The target is the NIF system FeS cluster assembly NifU N-terminal domain-containing protein.

Target sequence: MNFAKFQQLVEHRTGFRTMESPTATGEYFSDSCGDLYTFFLKVGPGDVIEDVSYFTTGCGFGTATCSLLVELVRGKTVDEALAISDADIEAALDGYPEKKRDYPERSRLALKAAIEDYRKGRAEGRITDAMLEQARGIAAAAAAANQPGTGTTSQDENAAPKVLNDGGTLTIKLH

Starting antibody Fv, with heavy and light chains each numbered sequentially: VH: QVQLVQSGAEVKKPGSSVKVSCKASGGTLSNTKVSWVRQAPGQGLEWMGGITPRDDTTNYAQKFQGRVTITADESSAYMELSSLRSEDTAVYYCATLGPSGRLLALAYWGQGTLVTVSS VL: DIQMTQSPSTLSASVGDRVTITCRASQNVRNLLAWYQQKPGKAPNLLIYKASNLYTGVPSRFSGSGSGTEFTLTISSLQPDDLATYYCQQNGYRATFGQGTKVEVK

Structure prediction before any mutation:
């Protein structure tokens, strides 16, 4: 496993935030661990994922895997995002510990549910072309605000400090 | 219904450690999350941390990071608090999600374990 | 960590009164908020989960509302048996409790 990348994902938790007026939302609850995973999408013209965020009750591998998935789907279409397999997620971290190999599936199923909500909304007419144009504009404005030196979002300063590596124990770095 | 039975009260000296146990009866811990919550005399509830017994994933409150260790097996969970101080005098509870983890709330509580830290 | 702030800290009311307790989260926690009742010398009991759902066996005079950062527990008609301390808890990321509201019955 790429421990340096894992630690970065746990510390930064990129994409761990709610989303105002998402185009689509999807959830997955893991009965085996008691955790909820939710993905929020803003989808623009051409089915491009303009913004993606998540909320989860999990931590350690739960948040790290969701943040990794955010990175993998950035700039993708919904079809390209659906093509991401559990194996692709595992490979992006150079493998997962055996006990943690369920985390890619949990995050991917939540994302899949969000994409299915999007497709259903398009088919039903609930999500219109005008809404896609509006979502692109909102996502572009939010991206400009988050650029280095343009504005500040101070979420996720709570890094998971570690030396640790007991397989998913989140040891929060002391600051 | 799952019942959570905790180990008995303990009296400890400052600087020592305590390990409190929490046993599930009428069920298992392997498909839930277990939380440890303490309450100092006359004070409110304070979440210390939790564990997912299926994969040993733990999460600790920032205040207790480095002093608390939570472990579990299919039927029991354990909380160890080290470097005890008088401020750690409290009742310590274990608690789990309800019959469906989908409630995302602590439905089952142990009876509590009083830990007294005095010199 | 997400801070949970309850108000009031102490409340005194008469039997039959409508009682309202407020809980505020420092960050949006969606509907992942629970309310607990704790009577003196006892472990807490779950009252409300996911902001507004009554747990099994909880009297219908209890209700919860809110989402995001602002939440309310309401007791429509206070009973003597409701003498307790009430806690909110967010259970999204690293669960945290509010400081508690002690309800006294006049």
């Amino acid at each position: 496993m790429n421990f340096a990348k894992f630690q970065q994902l746990v510390e930064h938790r990129t994409g761990f935030r709610t989303m105002e007026s998402p185009t689509a939302t999807g959830e997955y609850f893991s009965d085996s661990c008691g955790d909820l995973y939710t993905f929020f999408l803003k989808v623009g013209p051409g089915d491009v994922i303009e913004d993606v965020s998540y909320f989860t009750t999990g931590c350690g591998f739960g948040t790290a895997t969701c943040s990794l998935l955010v990175e993998l789907v950035r700039g993708k279409t919904v079809d390209e995002a659906l093509a991401i397999s559990d194996a692709d997620i595992e490979a992006a971290l150079d493998g997962y510990p055996e006990k943690k190999r369920d985390y890619p599936e949990r995050s991917r199923l939540a994302l899949k549910a969000a994409i299915e909500d999007y497709r259903k909304g398009r088919a039903e007419g609930r999500i219109t072309d005008a809404m896609l144009e509006q979502a692109r504009g909102i996502a572009a404005a939010a991206a400009a605000a988050n650029q280095p030196g343009t504005g500040t979002t101070s979420q996720d300063e709570n890094a998971a400090p570690k030396v640790l590596n007991d397989g998913g124990t989140l040891t929060i770095k002391l600051h | 219904q799952v019942q959570l039975v905790q180990s008995g009260a303990e009296v400890k000296k400052p600087g020592s450690s305590v390990k409190v146990s929490c046993k599930a009866s009428g069920g298992t811990l392997s498909n839930t999350k277990v939380s440890w919550v303490r309450q100092a005399p006359g004070q409110g509830l304070e979440w210390m941390g939790g564990i997912t017994p299926r994969d040993d994933t733990t999460n600790y409150a920032q205040k207790f990071q480095g002093r608390v260790t939570i472990t579990a097996d299919e039927s029991s969970a354990y909380m160890e608090l080290s470097s005890l101080r008088s401020e750690d005098t409290a009742v310590y509870y274990c608690a789990t999600l309800g019959p469906s983890g989908r409630l995302l709330a602590l439905a089952y509580w142990g009876q509590g374990t009083l830990v007294t830290v005095s010199s | 960590d997400i801070q949970m702030t309850q108000s009031p800290s102490t409340l005194s009311a008469s039997v039959g009164d409508r009682v309202t307790i407020t809980c505020r989260a420092s960050q949006n926690v969606r509907n992942l908020l629970a309310w607990y009742q704790q009577k003196p010398g006892k472990a807490p009991n779950l009252l409300i989960y996911k902001a507004s759902n009554l747990y099994t066996g909880v009297p219908s005079r209890f209700s919860g509302s809110g989402s995001g950062t602002e939440f309310t527990l309401t007791i429509s008609s206070l009973q003597p048996d409701d003498l307790a301390t009430y806690y909110c808890q967010q259970n999204g990321y690293r669960a945290t409790f509010g400081q508690g509201t002690k309800v006294e019955v006049k």

Every structure and effect on binding described here comes from computation rather than experiment.

## Heavy Lys33Tyr / light Arg30Tyr

Heavy Lys33 forms a salt bridge with target Asp35, while light Arg30 pairs with target Glu27 and lies against Thr18, Thr38, Phe40 and Phe55. Changing both to tyrosine is expected to reduce affinity sharply. No reliable pose emerges, though losing two charge pairs at once is a plausible cause.

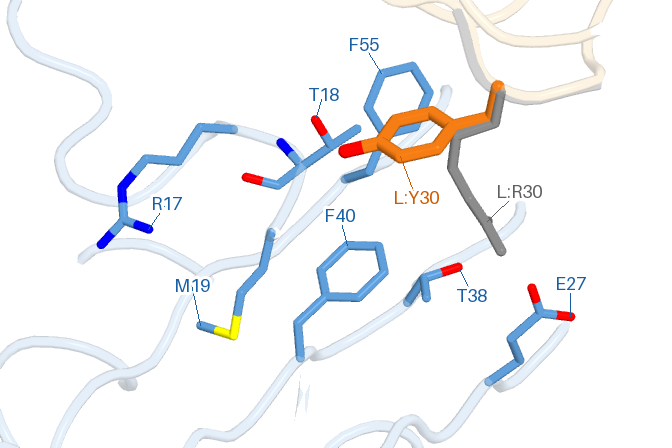
Light Arg30Tyr, overlaid on the earlier pose near target Glu27 and Phe55, with the old side chain gray, the new orange and the target blue. These views use one predicted model apiece and draw its polar contacts as dashes; the text goes by what most predictions agree on, which may be fewer bonds.

## Heavy Thr52Asn / heavy Asn59Trp / light Gly92Ser

Heavy Thr52 and Asn59 rest on target Cys33 and Cys59 respectively, and light Gly92 grazes target Phe55. The variant is a poorer predicted binder. Both cysteine contacts survive and the serine meets Phe55, but the pose moves and light Leu32 leaves target Leu36. The added bulk may fit badly.

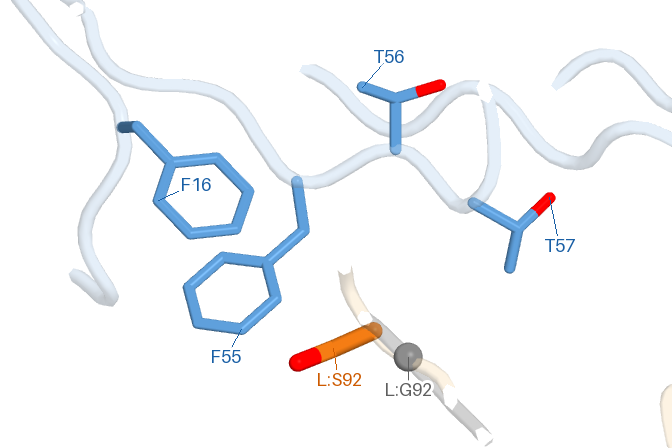
Light Gly92Ser beside target Phe16, Phe55, Thr56 and Thr57.

## Heavy Asp55Tyr / light Gly92Leu

Heavy Asp55 pairs with target Lys100 and hydrogen-bonds to Tyr103; light Gly92 contributes little contact. These edits are predicted to be harmful. The tyrosine reaches target Ser32, Asp102 and Arg106, and the leucine meets Phe16 and Phe55. However, the Lys100 salt bridge goes, as does the one between heavy Asp56 and target Lys99, which probably outweighs the new packing.

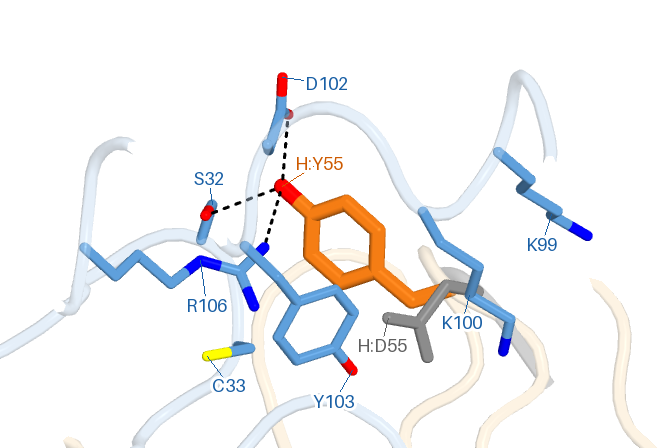
Heavy Asp55Tyr among target Ser32, Lys99, Lys100, Asp102 and Arg106.

## Heavy Asp55Trp / heavy Arg102Leu

Heavy Asp55 pairs with target Lys100, and heavy Arg102 with target Asp31 while lying on Phe29. The result is a much poorer predicted binder. It has no trustworthy pose, but hydrophobic side chains cannot replace either salt bridge.

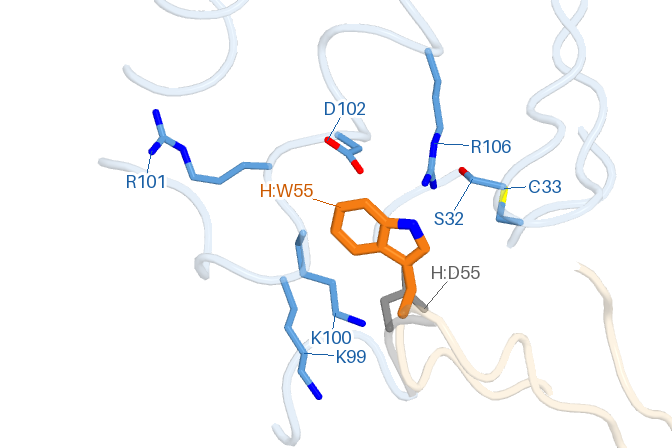
Heavy Asp55Trp, overlaid on the earlier pose near target Lys99, Lys100 and Arg106.

## Heavy Asn31His / heavy Arg102Asn

Heavy Asn31 only brushes target Asp31 and Ser32, whereas heavy Arg102 engages Asp31 and Phe29. Affinity is expected to fall. The histidine stays peripheral, and the asparagine keeps Phe29 without the salt bridge. That loss, along with heavy Asp55's bridge to target Lys100 as the pose shifts, may explain the decline.

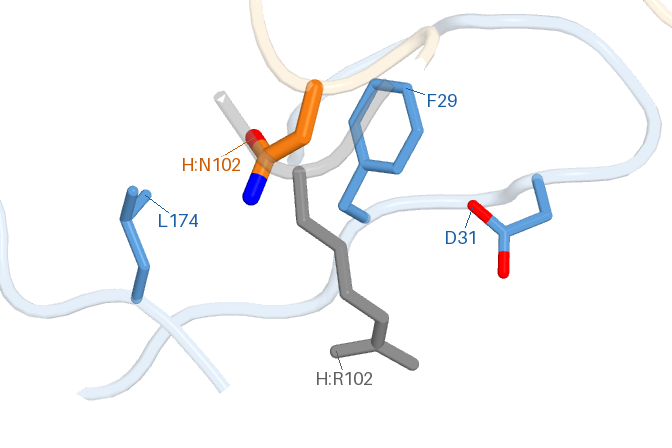
Heavy Arg102Asn beside target Phe29 and Asp31.

## Heavy Gly101Asn / light Arg30Met

Heavy Gly101 hardly reaches target Phe29, and light Arg30 spans the target's Glu27 and the patch around Phe55. Together the edits are expected to enhance affinity, and both enter the best design so far.

The asparagine lies against target Phe29 and Gly34 and hydrogen-bonds to the Asp31 backbone. Methionine gives up Glu27 but keeps Thr18, Thr38 and Phe55, and light Ile2 and Val29 also settle on Phe55. A flexible nonpolar chain may suit this patch, though either edit could supply the gain.

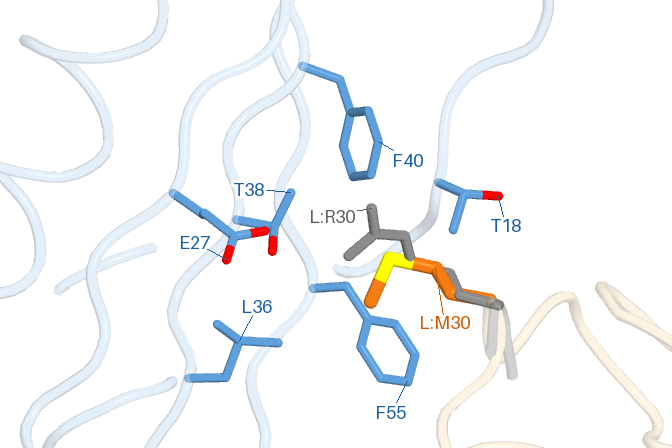
Light Arg30Met near target Thr18, Glu27, Thr38 and Phe55.

## Heavy Thr57Leu / light Asn28Tyr / light Val29Met

Heavy Thr57 hydrogen-bonds to target Lys100 and Tyr103, light Asn28 touches target Thr18, and light Val29 touches target Phe55. This combination is predicted to be harmful. Leucine has no hydroxyl for those bonds, the tyrosine finds no new partner, and the methionine nearly loses Phe55. Heavy Asp56's salt bridge also disappears, so both polar and packing losses probably contribute.

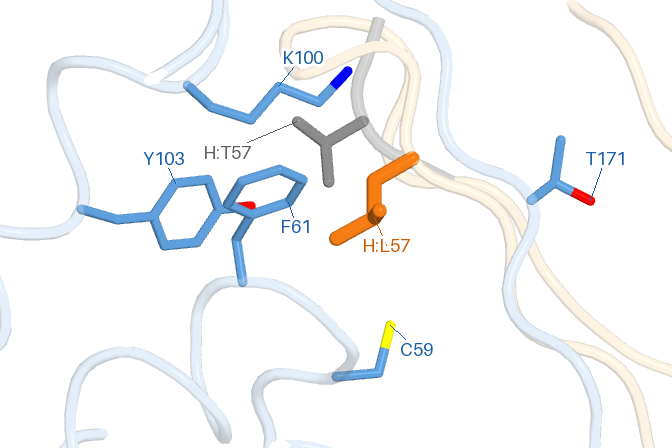
Heavy Thr57Leu with target Cys59, Lys100 and Tyr103.

## Light Asn91Gly / light Tyr93Gln

Light Asn91 skims target Thr57. Light Tyr93 lies against target Arg13, Phe16, Cys59 and Thr63, with a backbone hydrogen bond to Thr56. The variant is a better predicted binder and becomes the best design so far.

Glutamine retains Phe16 and Cys59 while hydrogen-bonding to Thr63 and the backbones of Thr56 and Gly58. Its amide seems well matched to these polar groups. The glycine makes little contact, but could help by letting the loop adjust.

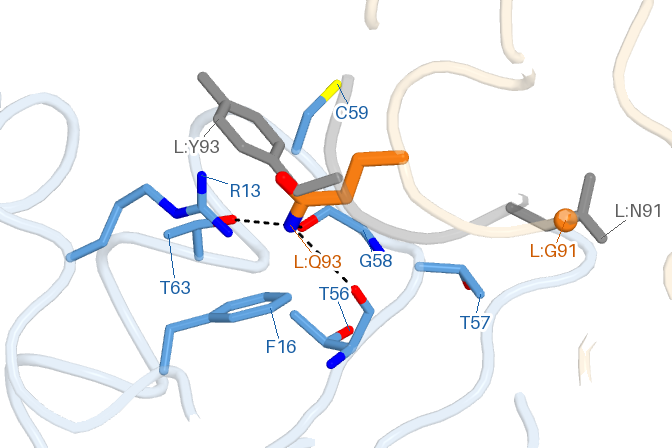
Light Tyr93Gln and Asn91Gly near target Phe16, Thr56, Gly58 and Thr63.

## Heavy Asp55Glu / heavy Arg102Phe

Heavy Asp55 now hydrogen-bonds to target Lys100 and Tyr103, and heavy Arg102 still pairs with target Asp31. The edits are expected to reduce affinity. The longer glutamate gains a salt bridge to target Arg106 but approaches the like-charged Asp35. Phenylalanine keeps Phe29 and forfeits Asp31. Either electrostatic cost could be responsible.

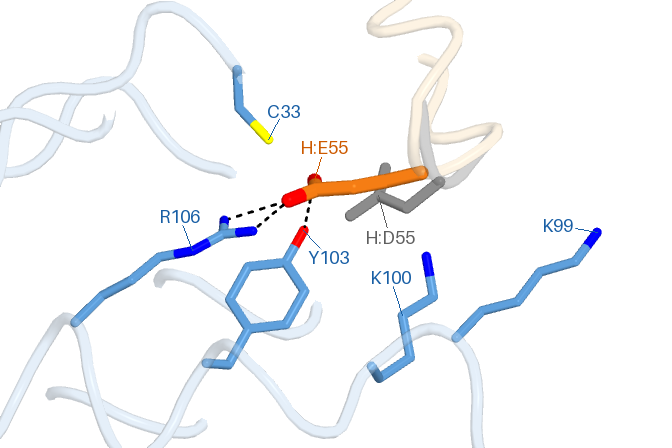
Heavy Asp55Glu among target Cys33, Lys100, Tyr103 and Arg106.

## Heavy Thr32Ser / heavy Asn59Asp / light Ala95Arg

Heavy Thr32 grazes target Ser32 and Cys33, heavy Asn59 rests on target Cys59, and light Ala95 has no stable target contact. The set is predicted to be helpful, and all three join the best design so far. The aspartate stays on Cys59 and the other two remain marginal, so the contacts do not explain the gain.

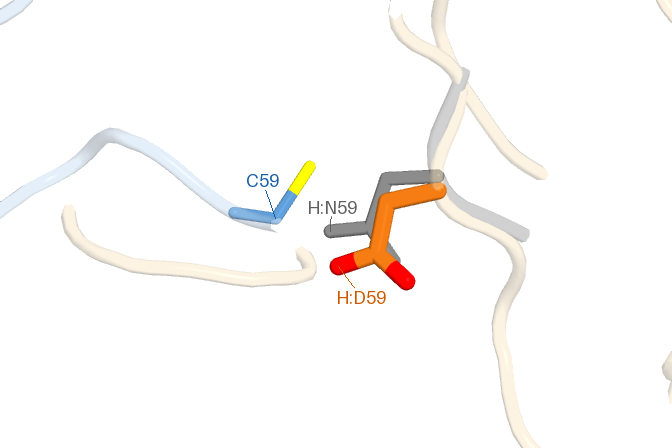
Heavy Asn59Asp against target Cys59.

## Heavy Asp55Tyr / light Gln93Tyr

Heavy Asp55 holds a salt bridge to target Lys100, and light Gln93 bonds to target Thr56, Gly58 and Thr63. Expected affinity drops steeply. The heavy tyrosine again reaches target Asp102 and Arg106, and the light one bonds to Arg13. These seem poor compensation for the glutamine's network and the salt bridges to Lys99 and Lys100.

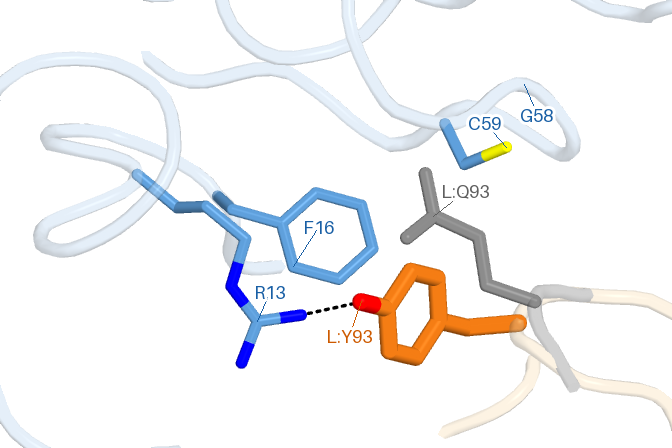
Light Gln93Tyr near target Arg13, Phe16 and Cys59, with the old binder overlaid on the new pose.

## Heavy Thr52Ser / heavy Asp55Tyr / heavy Asn101Arg

Heavy Thr52 touches target Cys33, heavy Asp55 pairs with target Lys100, and heavy Asn101 contacts target Phe29, Asp31 and Gly34. This is a poorer predicted binder. Serine nearly loses Cys33, arginine keeps the Asp31 backbone bond but leaves Phe29, and both lysine salt bridges vanish again. The cost is probably shared.

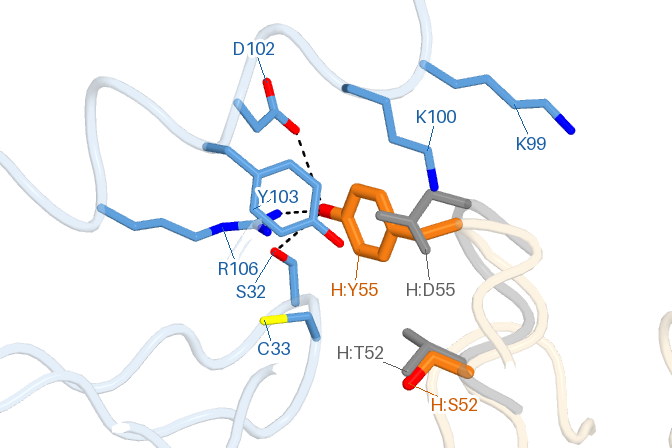
Heavy Asp55Tyr and Thr52Ser near target Cys33, Lys100 and Arg106.

## Heavy Arg54Ile / light Gln93Tyr

Heavy Arg54 covers target Ser32 and Cys33, while light Gln93 makes its hydrogen bonds around target Gly58. The pair is predicted to be very harmful. Isoleucine keeps only Ser32, and tyrosine packs much as it did earlier, without the glutamine's bonds. This second loss with tyrosine suggests that those bonds matter.

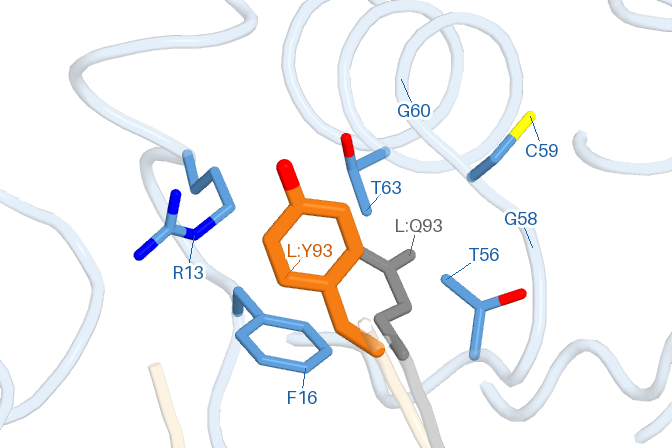
Light Gln93Tyr near target Phe16, Gly58 and Thr63, with the old binder overlaid on the new pose.

## Heavy Leu104Arg / light Gln93Ser

Heavy Leu104 sits on target Phe29 and Leu36, and light Gln93 reaches target Cys59 and Thr63. A large reduction in affinity is expected. Arginine keeps the leucine's contacts but brings charge to a hydrophobic surface. Serine bonds to target Arg13, Thr56 and Gly58, yet appears too short for Cys59 and Thr63.

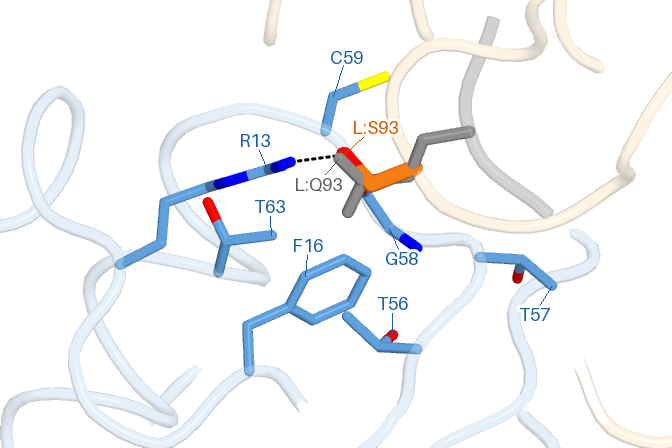
Light Gln93Ser with target Arg13, Thr56, Gly58 and Thr63.

## Heavy Asp55Tyr / light Leu32Met / light Gly92Phe

Heavy Asp55 engages target Lys100 and Tyr103, light Leu32 spans target Leu36 and Phe55, and light Gly92 skirts Phe55. The variant is a far poorer predicted binder. Phenylalanine gains target Phe16 and Phe55, but methionine loses Leu36, and tyrosine again trades the lysine salt bridges for Asp102 and Arg106. The extra bulk may force the accompanying shift in pose.

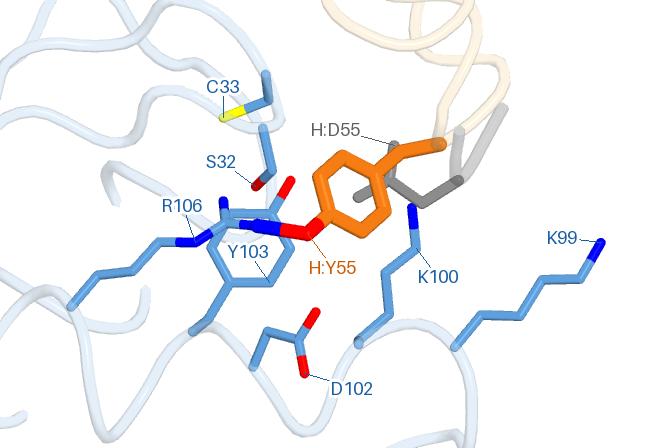
Heavy Asp55Tyr among target Cys33, Lys100, Asp102 and Arg106.

## What the target wants

The overall best design carries heavy Thr32Ser / Asn59Asp / Gly101Asn and light Arg30Met / Asn91Gly / Tyr93Gln / Ala95Arg. It is a much better predicted binder than the start, with a confidently modelled interface.

Final sequence: VH: QVQLVQSGAEVKKPGSSVKVSCKASGGTLSNSKVSWVRQAPGQGLEWMGGITPRDDTTDYAQKFQGRVTITADESSAYMELSSLRSEDTAVYYCATLGPSNRLLALAYWGQGTLVTVSS VL: DIQMTQSPSTLSASVGDRVTITCRASQNVMNLLAWYQQKPGKAPNLLIYKASNLYTGVPSRFSGSGSGTEFTLTISSLQPDDLATYYCQQGGQRRTFGQGTKVEVK

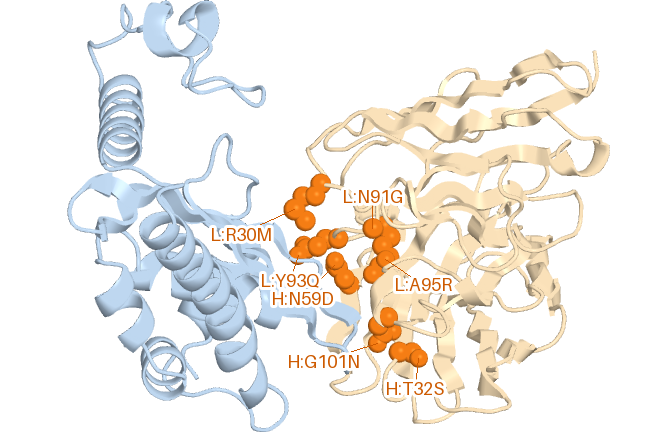
The final complex, with the target pale blue, the binder pale orange and the changed side chains as orange spheres.

The predictions favor keeping the charge pairs: heavy Asp55 and Asp56 facing target Lys100 and Lys99, and heavy Lys33 and Arg102 facing target Asp35 and Asp31. They also favor polar side chains that reach hydrogen-bond partners, namely heavy Thr57 at target Lys100 and Tyr103, heavy Asn101 at the target's Asp31 backbone, and light Gln93 at target Thr56, Gly58 and Thr63. Nonpolar light Met30, light Leu32 and heavy Leu104 suit the target surface formed by Phe29, Leu36 and Phe55.

The modelling argues against aromatics at heavy 55, replacing heavy Arg102 or light Gln93, and enlarging light Gly92, although each was tried only alongside other edits. Here, extra packing is generally not predicted to repay the loss of well-placed polar contacts.